The site on this glutaredoxin, from a member of the Ornithinimicrobiaceae, mixes acidic side chains with small nonpolar ones. A binder must cover the nonpolar surface while offering partners to any carboxylates it takes out of water. The binder here is an antibody Fv, numbered sequentially along each chain. All structures and binding effects that follow are calculated, and none is measured.

Target: MPRATLLTTTACHLCEDAHQELSRRAGCGELSLEVVAVESDEGRALVATHRPAMFPLVLLDGRPLGHGRLSRRRLDAALRSGKVR

Starting Fv: VH: EVQLQESGPSLVKPSQTLSLTCSVTGDSITYYSWSWIRKFPGNKLEYMGYIFVNGKTYYHPSLKSRISITRDTSKNQYYLQLNSVTTEDTATYYCARGTTNYWGQGTSVTVSS VL: DIVLTQSPATLSVTPGDSVSLSCRASQSVSYLLHWYQQKSHESPRLLIKYANQLESGIPSRFSGSGSGTDFTLSINSVETEDFGMYFCQQDISSTRTFGGGTKLEIK

A model of the two together, with the target as the first chain:
């Protein structure tokens, strides 16, 4: 089962949208979701590592899937690749 | 379903090293934050430290000189090592996944001569 | 260290009462404040995450509010199963800390 990390902040509509979609998939057993706040020490370290241009940042199995608006197509493609393995 | 289980000695002598194991089933320990937390007599909780999702470890400063948290991904286990224990380390020790409501049942450790 | 001060230390109530538990942080923790319940002989249970988000499976009589340094856990119409310890916990700092706890007990 793939592992998603959502790097999120408050007052961020795209972050709320990504959280809802990723939570829905986690509830269906398609992935596991860990949420990390930008404001935390850990979130600041992730920003330093991945340098996202905008939020949210989504990591899938530790690798960037994308930042900003969550692409359902890109997510589906990544989940299919992980399942083949 | 994620399940966590602590194991290790229930009695340790002062000055020895306390070593605990958390066995995890239902998920890989390489993709989440994993924590050790203890409850002292008197119902006080201490967040001892954790392995963050990227593998970096963080420790409470009061324990930094004597605590180590490590993991073995092939066994899906992570470990607490606490050196030079004293009676003040007598507590119930919990392992937990840091961002969700998954906790072990806890293991009671007494440090006594 | 960020110190979390919980008050009152003990709260005695009759089932059906509504109560509020306070957690005050020594410095801002933004919204990164979580509430746990621990009953006798059980592991802690997450109730509220990120100040006001009710965890799945937790009864709606529990709610959280606040930000920055002042936070409140509210229980509307306390039930007999709610008696036990309540802890707040912050994770804005990598030195994560718990409050000293509030014991909710039957009057």
């Amino acid at each position: 089962m793939p592992r998603a990390t959502l790097l999120t902040t408050t007052a961020c509509h795209l972050c709320e949208d990504a959280h809802q979609e990723l939570s829905r998939r986690a509830g269906c057993g398609e992935l596991s979701l860990e949420v990390v706040a930008v404001e935390s020490d850990e979130g600041r370290a992730l920003v330093a590592t991945h340098r996202p241009a905008m939020f949210p940042l989504v990591l899938l199995d530790g690798r960037p899937l994308g930042h900003g608006r969550l692409s359902r197509r890109r997510l589906d493609a990544a989940l299919r690749s992980g399942k083949v393995r | 379903e994620v399940q966590l289980q602590e194991s290790g000695p229930s009695l340790v002598k002062p000055s020895q090293t306390l070593s605990l194991t958390c066995s995890v089933t239902g998920d890989s320990i390489t993709y989440y934050s994993w924590s050790w937390i203890r409850k002292f007599p008197g119902n006080k909780l201490e967040y001892m430290g954790y392995i963050f999702v990227n593998g970096k470890t963080y420790y409470h400063p009061s324990l930094k000189s004597r605590i180590s948290i490590t993991r073995d991904t092939s066994k899906n286990q992570y470990y607490l090592q606490l050196n030079s224990v004293t009676t003040e380390d007598t507590a119930t020790y919990y392992c937990a996944r840091g961002t969700t409501n998954y906790w072990g049942q806890g293991t009671s450790v007494t440090v006594s001569s | 260290d960020i110190v979390l001060t919980q008050s009152p230390a003990t709260l005695s109530v009759t089932p059906g009462d509504s109560v509020s538990l306070s957690c005050r942080a020594s410095q801002s923790v933004s919204y990164l404040l979580h509430w746990y319940q621990q009953k006798s002989h059980e592991s802690p249970r997450l109730l509220i995450k990120y100040a006001n988000q009710l965890e799945s499976g937790i009864p709606s009589r529990f709610s959280g509010s606040g930000s920055g340094t002042d936070f409140t856990l509210s229980i509307n119409s306390v039930e007999t199963e709610d008696f036990g310890m309540y802890f707040c916990q912050q994770d804005i700092s990598s030195t994560r800390t718990f409050g000293g706890g509030t014991k909710l007990e039957i009057k």

In this first working design, heavy-chain Ser33 hydrogen-bonds to target Glu34, while heavy-chain Tyr50 and light-chain Arg96 engage target Glu42. Each new design is made from the working design and compared with it.

## Design 1

Introduced together, heavy-chain T57A/T99V and light-chain Y31R/I92S give a predicted affinity that is severely compromised. No reliable complex emerges. Neither threonine has a lasting target contact, whereas light-chain Tyr31 lies against target Thr10 and hydrogen-bonds to Glu39, and light-chain Ile92 bonds backbone to backbone with target Asp41. The light-chain edits are thus the likelier causes.

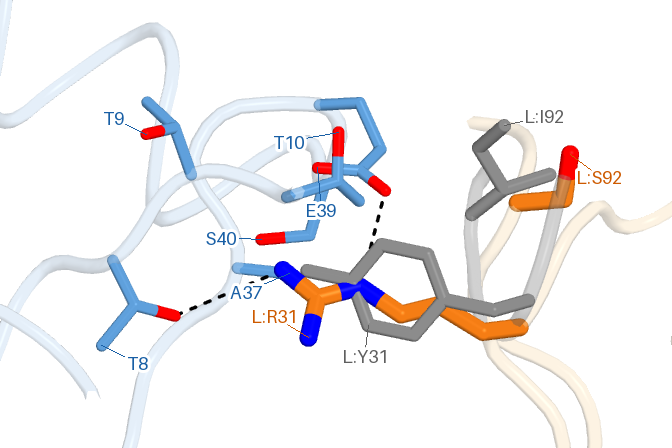
Light-chain Y31R/I92S near target Thr10, Glu39 and Ser40, with old side chains gray, new ones orange and target residues blue. Dashes in these pictures mark polar contacts in a single prediction; the description keeps to bonds found in a majority of the models.

## Design 2

With light-chain L32F, the binder is predicted to bind the target far less avidly. The CDR-L1 leucine rests against target Ala37, Glu39 and Ser40, and the variant has no dependable placement. A rigid ring may fit this spot poorly in the present orientation.

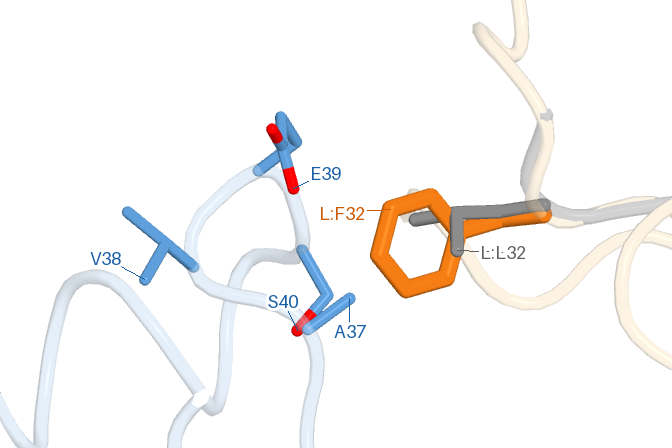
Light-chain L32F laid onto the earlier pose, beside target Ala37, Glu39 and Ser40.

## Design 3

If heavy-chain S28L/Y32W and light-chain Y31E/S93N are made, binding is expected to be much poorer. The model cannot place this variant with certainty. Tryptophan adds bulk where heavy-chain Tyr32 meets target Ser32, and light-chain Glu31 could repel target Glu39. The replaced serines make little or no contact.

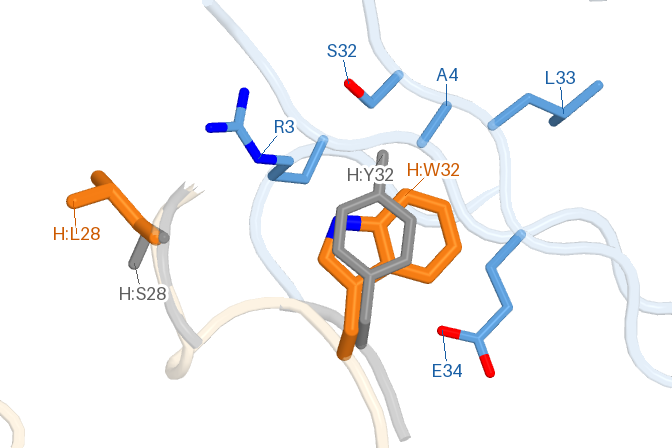
Heavy-chain S28L/Y32W laid onto the earlier pose, near target Arg3, Ser32 and Glu34.

## Design 4

Variant light-chain Y31F leads to a large predicted affinity loss. Only a hydroxyl is removed, yet the docking becomes uncertain. The tyrosine's hydrogen bond to target Glu39 probably helps hold the starting orientation.

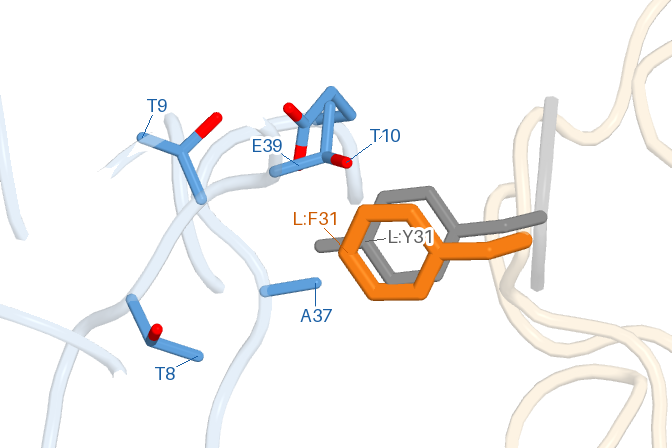
Light-chain Y31F laid onto the earlier pose, beside target Thr10 and Glu39.

## Design 5

Introduced into the binder, light-chain L32H gives a computed affinity that is greatly compromised. No credible complex is found. Histidine, like phenylalanine, puts a flat ring where leucine meets target Ala37, Glu39 and Ser40, suggesting a problem of shape more than polarity.

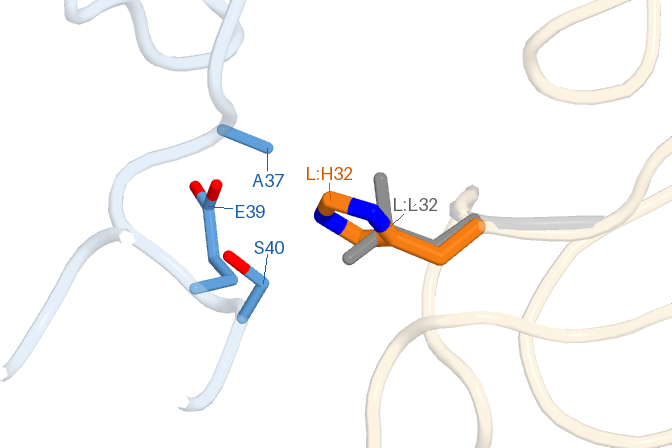
Light-chain L32H laid onto the earlier pose, beside target Ala37, Glu39 and Ser40.

## Design 6

With heavy-chain Y32G and light-chain L32F/Q53E/I92L, the binder is predicted to bind far more avidly. This becomes the working design, and the Fv shifts on the target.

Light-chain Phe32 now covers target Val35, Val36 and Ala37, a nonpolar stretch of strand suited to a ring. Light-chain Glu53 hydrogen-bonds to target Ser23, where glutamine had no lasting contact. Light-chain Leu92 meets target Glu39 in place of the backbone bond to Asp41, and light-chain Tyr31 leaves target Thr10 and Glu39 for His19. Heavy-chain Gly32 only grazes the target, but losing the tyrosine may permit the move. No edit earns the credit individually, and L32F, unfavorable alone, evidently depends on its context.

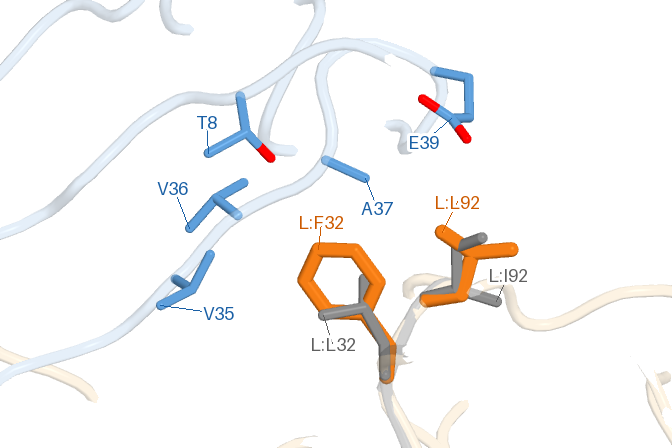
Light-chain L32F/I92L near target Val35, Val36, Ala37 and Glu39, with the old binder laid onto the new pose.

## Design 7

If heavy-chain S28W/Y50H/F52A/N54Y is made, binding is expected to be much poorer. The new histidine keeps the hydrogen bond to target Glu42, and the new tyrosine reaches target Thr49 and His50. However, the tryptophan loses serine's backbone bond to target Arg3, and the alanine gives up phenylalanine's cover of target Val36 and Leu46. The added contacts apparently cannot compensate.

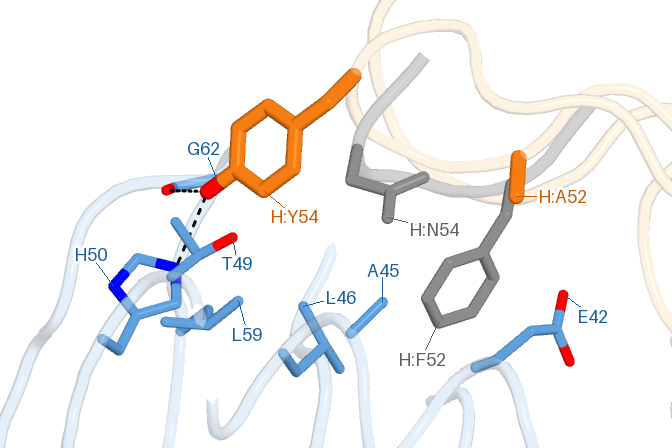
Heavy-chain F52A/N54Y near target Glu42, Leu46, Thr49 and His50.

## Design 8

Variant heavy-chain Y58F brings a large predicted affinity loss. Either ring lies against target Asp41 and Glu42, although a hydrogen bond from heavy-chain Ser33 to target Glu34 disappears. A hydroxyl may suit these acidic surroundings, but the contacts do not fully explain so large an effect.

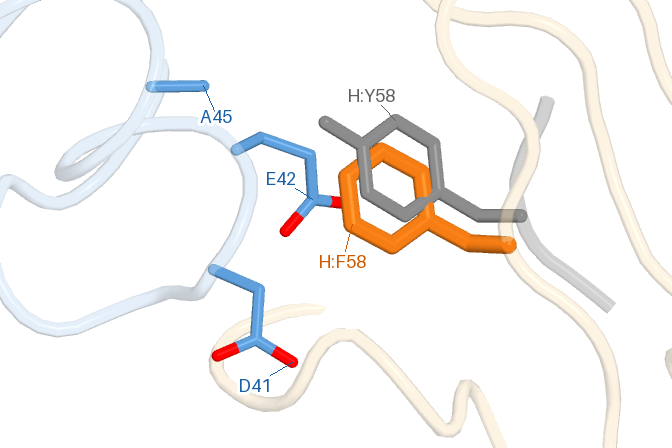
Heavy-chain Y58F beside target Asp41 and Glu42.

## Design 9

Introduced into the binder, heavy-chain V53L gives a predicted affinity that is improved. The CDR-H2 valine only skims target Thr5 and Gly62, whereas the longer leucine settles against Thr5 and Leu59, probably burying more nonpolar strand surface. Heavy-chain Tyr31 and Ser33 gain hydrogen bonds with target Asp61 and Glu34, respectively, while heavy-chain Asp27 loses a salt bridge to target Arg3. Leu53 joins the working design.

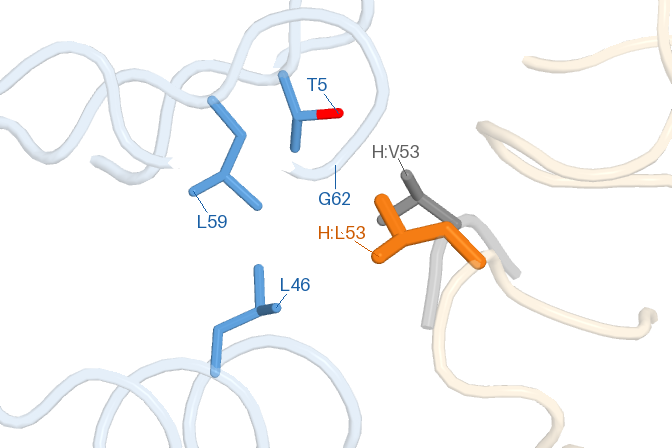
Heavy-chain V53L beside target Thr5, Leu59 and Gly62.

## Design 10

With heavy-chain L53K/Y58I and light-chain Y31D/R96N, the binder is predicted to bind far less avidly. Its position is left unresolved. Lysine brings charge to the patch at target Leu59, the rings against target Asp41 and His19 are gone, and asparagine cannot reproduce arginine's salt bridges to target Glu34 and Glu42. Any of these could contribute.

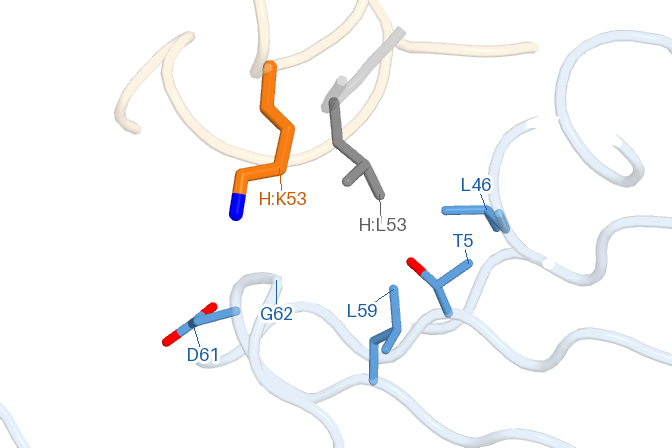
Heavy-chain L53K laid onto the earlier pose, near target Thr5 and Leu59.

## Design 11

If light-chain F32A is made, binding is expected to be much poorer. No stable placement is predicted. A methyl group cannot cover target Val35, Val36 and Ala37 as the ring does, so the shifted orientation appears to rely on bulk here.

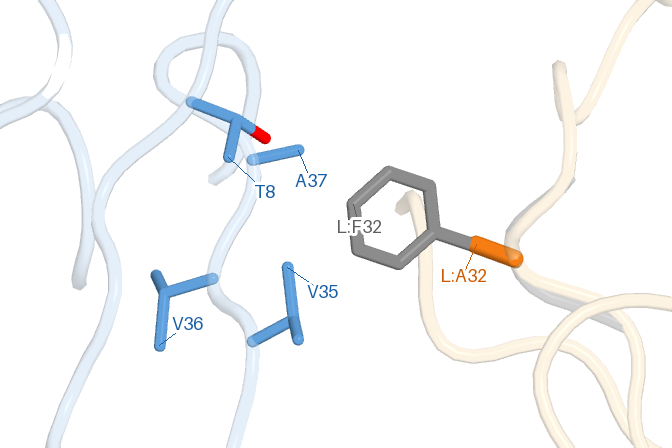
Light-chain F32A laid onto the earlier pose, beside target Val35, Val36 and Ala37.

## Design 12

Variant heavy-chain Y50W/N54I with light-chain S94R/R96M shows a large predicted affinity loss. The docking is unreliable. Heavy-chain Tyr50 and light-chain Ser94 hydrogen-bond to target Glu42, and light-chain Arg96 pairs with its charge, so this carboxylate has those partners replaced all at once. An arginine elsewhere in CDR-L3 does not rescue the combination.

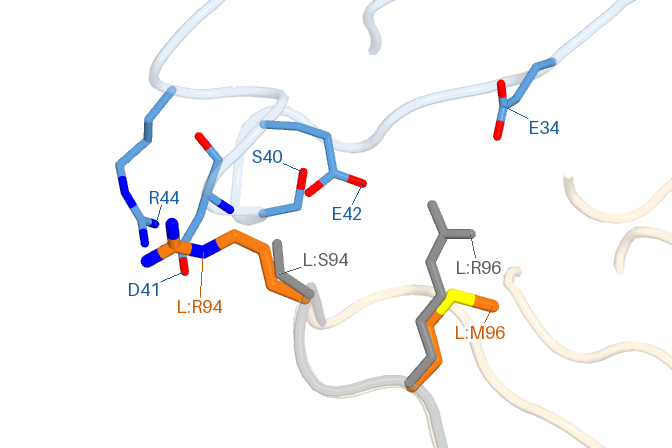
Light-chain S94R/R96M laid onto the earlier pose, near target Glu34, Asp41 and Glu42.

## Design 13

Introduced together, heavy-chain G32D/T57A and light-chain Y31R/R96Y give a computed affinity that is badly compromised. No convincing complex results. Aspartate adds negative charge near target Glu34 just as the arginine bridging Glu34 and Glu42 becomes a neutral tyrosine. Repulsion is plausible, though losing the light-chain ring against target His19 may also matter.

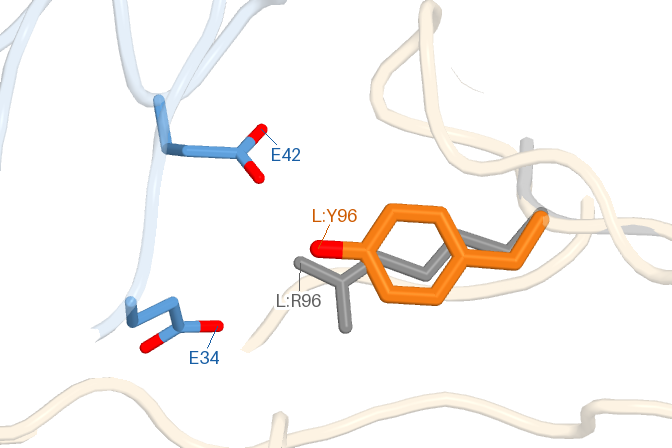
Light-chain R96Y laid onto the earlier pose, beside target Glu34 and Glu42.

## Design 14

With heavy-chain S33N/F52G/G98R and light-chain E53A, the binder is predicted to bind less avidly. Heavy-chain Asn33 hydrogen-bonds to target Glu34 and Glu42, and heavy-chain Arg98 in CDR-H3 adds a salt bridge to Glu34. Against this, glycine uncovers target Val36 and Leu46, alanine forfeits glutamate's bonds to target His19 and Ser23, and heavy-chain Tyr50 leaves target Glu42. The new polar contacts may offset only part of the cost.

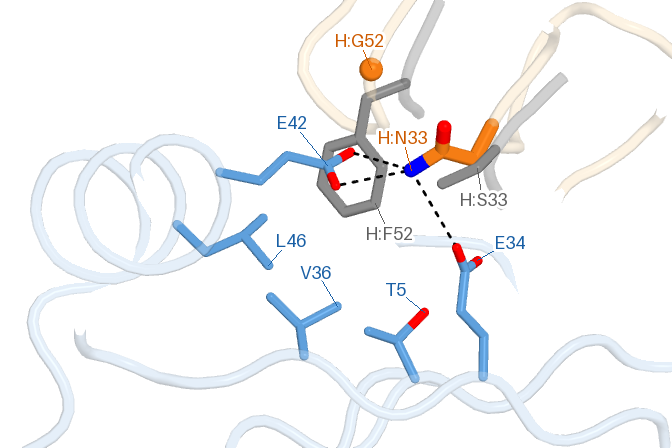
Heavy-chain S33N/F52G near target Glu34, Val36, Glu42 and Leu46.

## Design 15

If heavy-chain F52N is made, binding is expected to be much poorer. Asparagine hydrogen-bonds to target Glu42 but abandons Val36 and Leu46, and neighboring heavy-chain Leu53 loses target Thr5 and Leu59. Consistent with the alanine and glycine variants, this single edit suggests that nonpolar cover matters more here than another hydrogen bond.

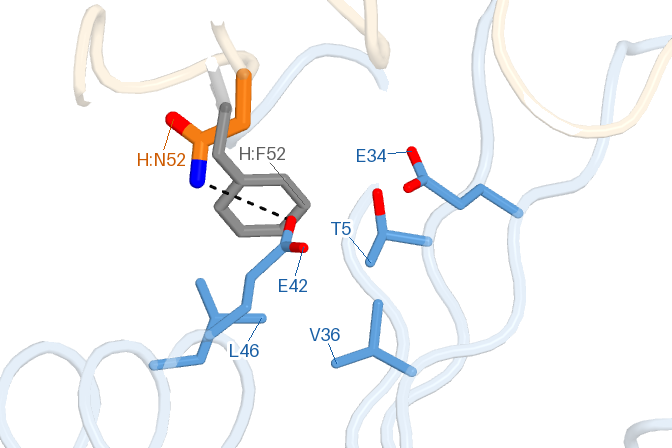
Heavy-chain F52N beside target Val36, Glu42 and Leu46.

## Design 16

Variant heavy-chain Y58F/G98A with light-chain Y31R/L92S yields a large predicted affinity loss. Its placement is indeterminate. Y58F is already unfavorable alone in Design 8, and arginine displaces the ring against target His19. The replaced glycine and leucine only brush the target, and their share of the effect is unknown.

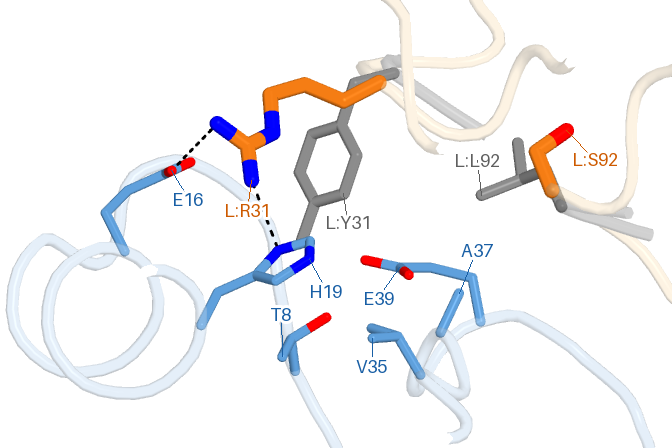
Light-chain Y31R/L92S near target His19, Ala37 and Glu39.

## What the target asks of a binder

Design 9 is the best overall, with predicted binding far better than the start and a confidently modelled interface. It carries heavy-chain Y32G/V53L and light-chain L32F/Q53E/I92L.

Final Fv: VH: EVQLQESGPSLVKPSQTLSLTCSVTGDSITYGSWSWIRKFPGNKLEYMGYIFLNGKTYYHPSLKSRISITRDTSKNQYYLQLNSVTTEDTATYYCARGTTNYWGQGTSVTVSS VL: DIVLTQSPATLSVTPGDSVSLSCRASQSVSYFLHWYQQKSHESPRLLIKYANELESGIPSRFSGSGSGTDFTLSINSVETEDFGMYFCQQDLSSTRTFGGGTKLEIK

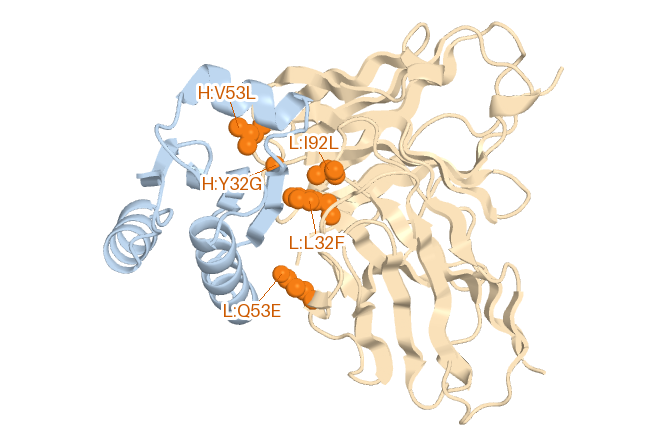
The final complex, with the target pale blue, the binder pale orange and side chains that differ from the start as orange spheres.

The predictions favor substantial nonpolar side chains over the target's strands: heavy-chain Phe52 on Val36 and the adjacent helical Leu46, heavy-chain Leu53 on Thr5 and Leu59, and light-chain Phe32 on Val35 through Ala37. Single edits support each, though Phe32 is favored only in the shifted orientation.

For target Glu34 and Glu42, they favor a positive charge at light-chain Arg96, accompanied by hydrogen-bond donors at heavy-chain Ser33 and Tyr50 and light-chain Ser94. Light-chain Glu53 supplies a polar partner for target His19 and Ser23. These assignments rest on contacts and combined edits, so they are less certain.

The predictions disfavor trading either phenylalanine for a small or polar side chain, removing the hydroxyl of heavy-chain Tyr58, and combinations that replace light-chain Arg96 or Tyr31. They also caution that an edit judged in one orientation can behave differently in another.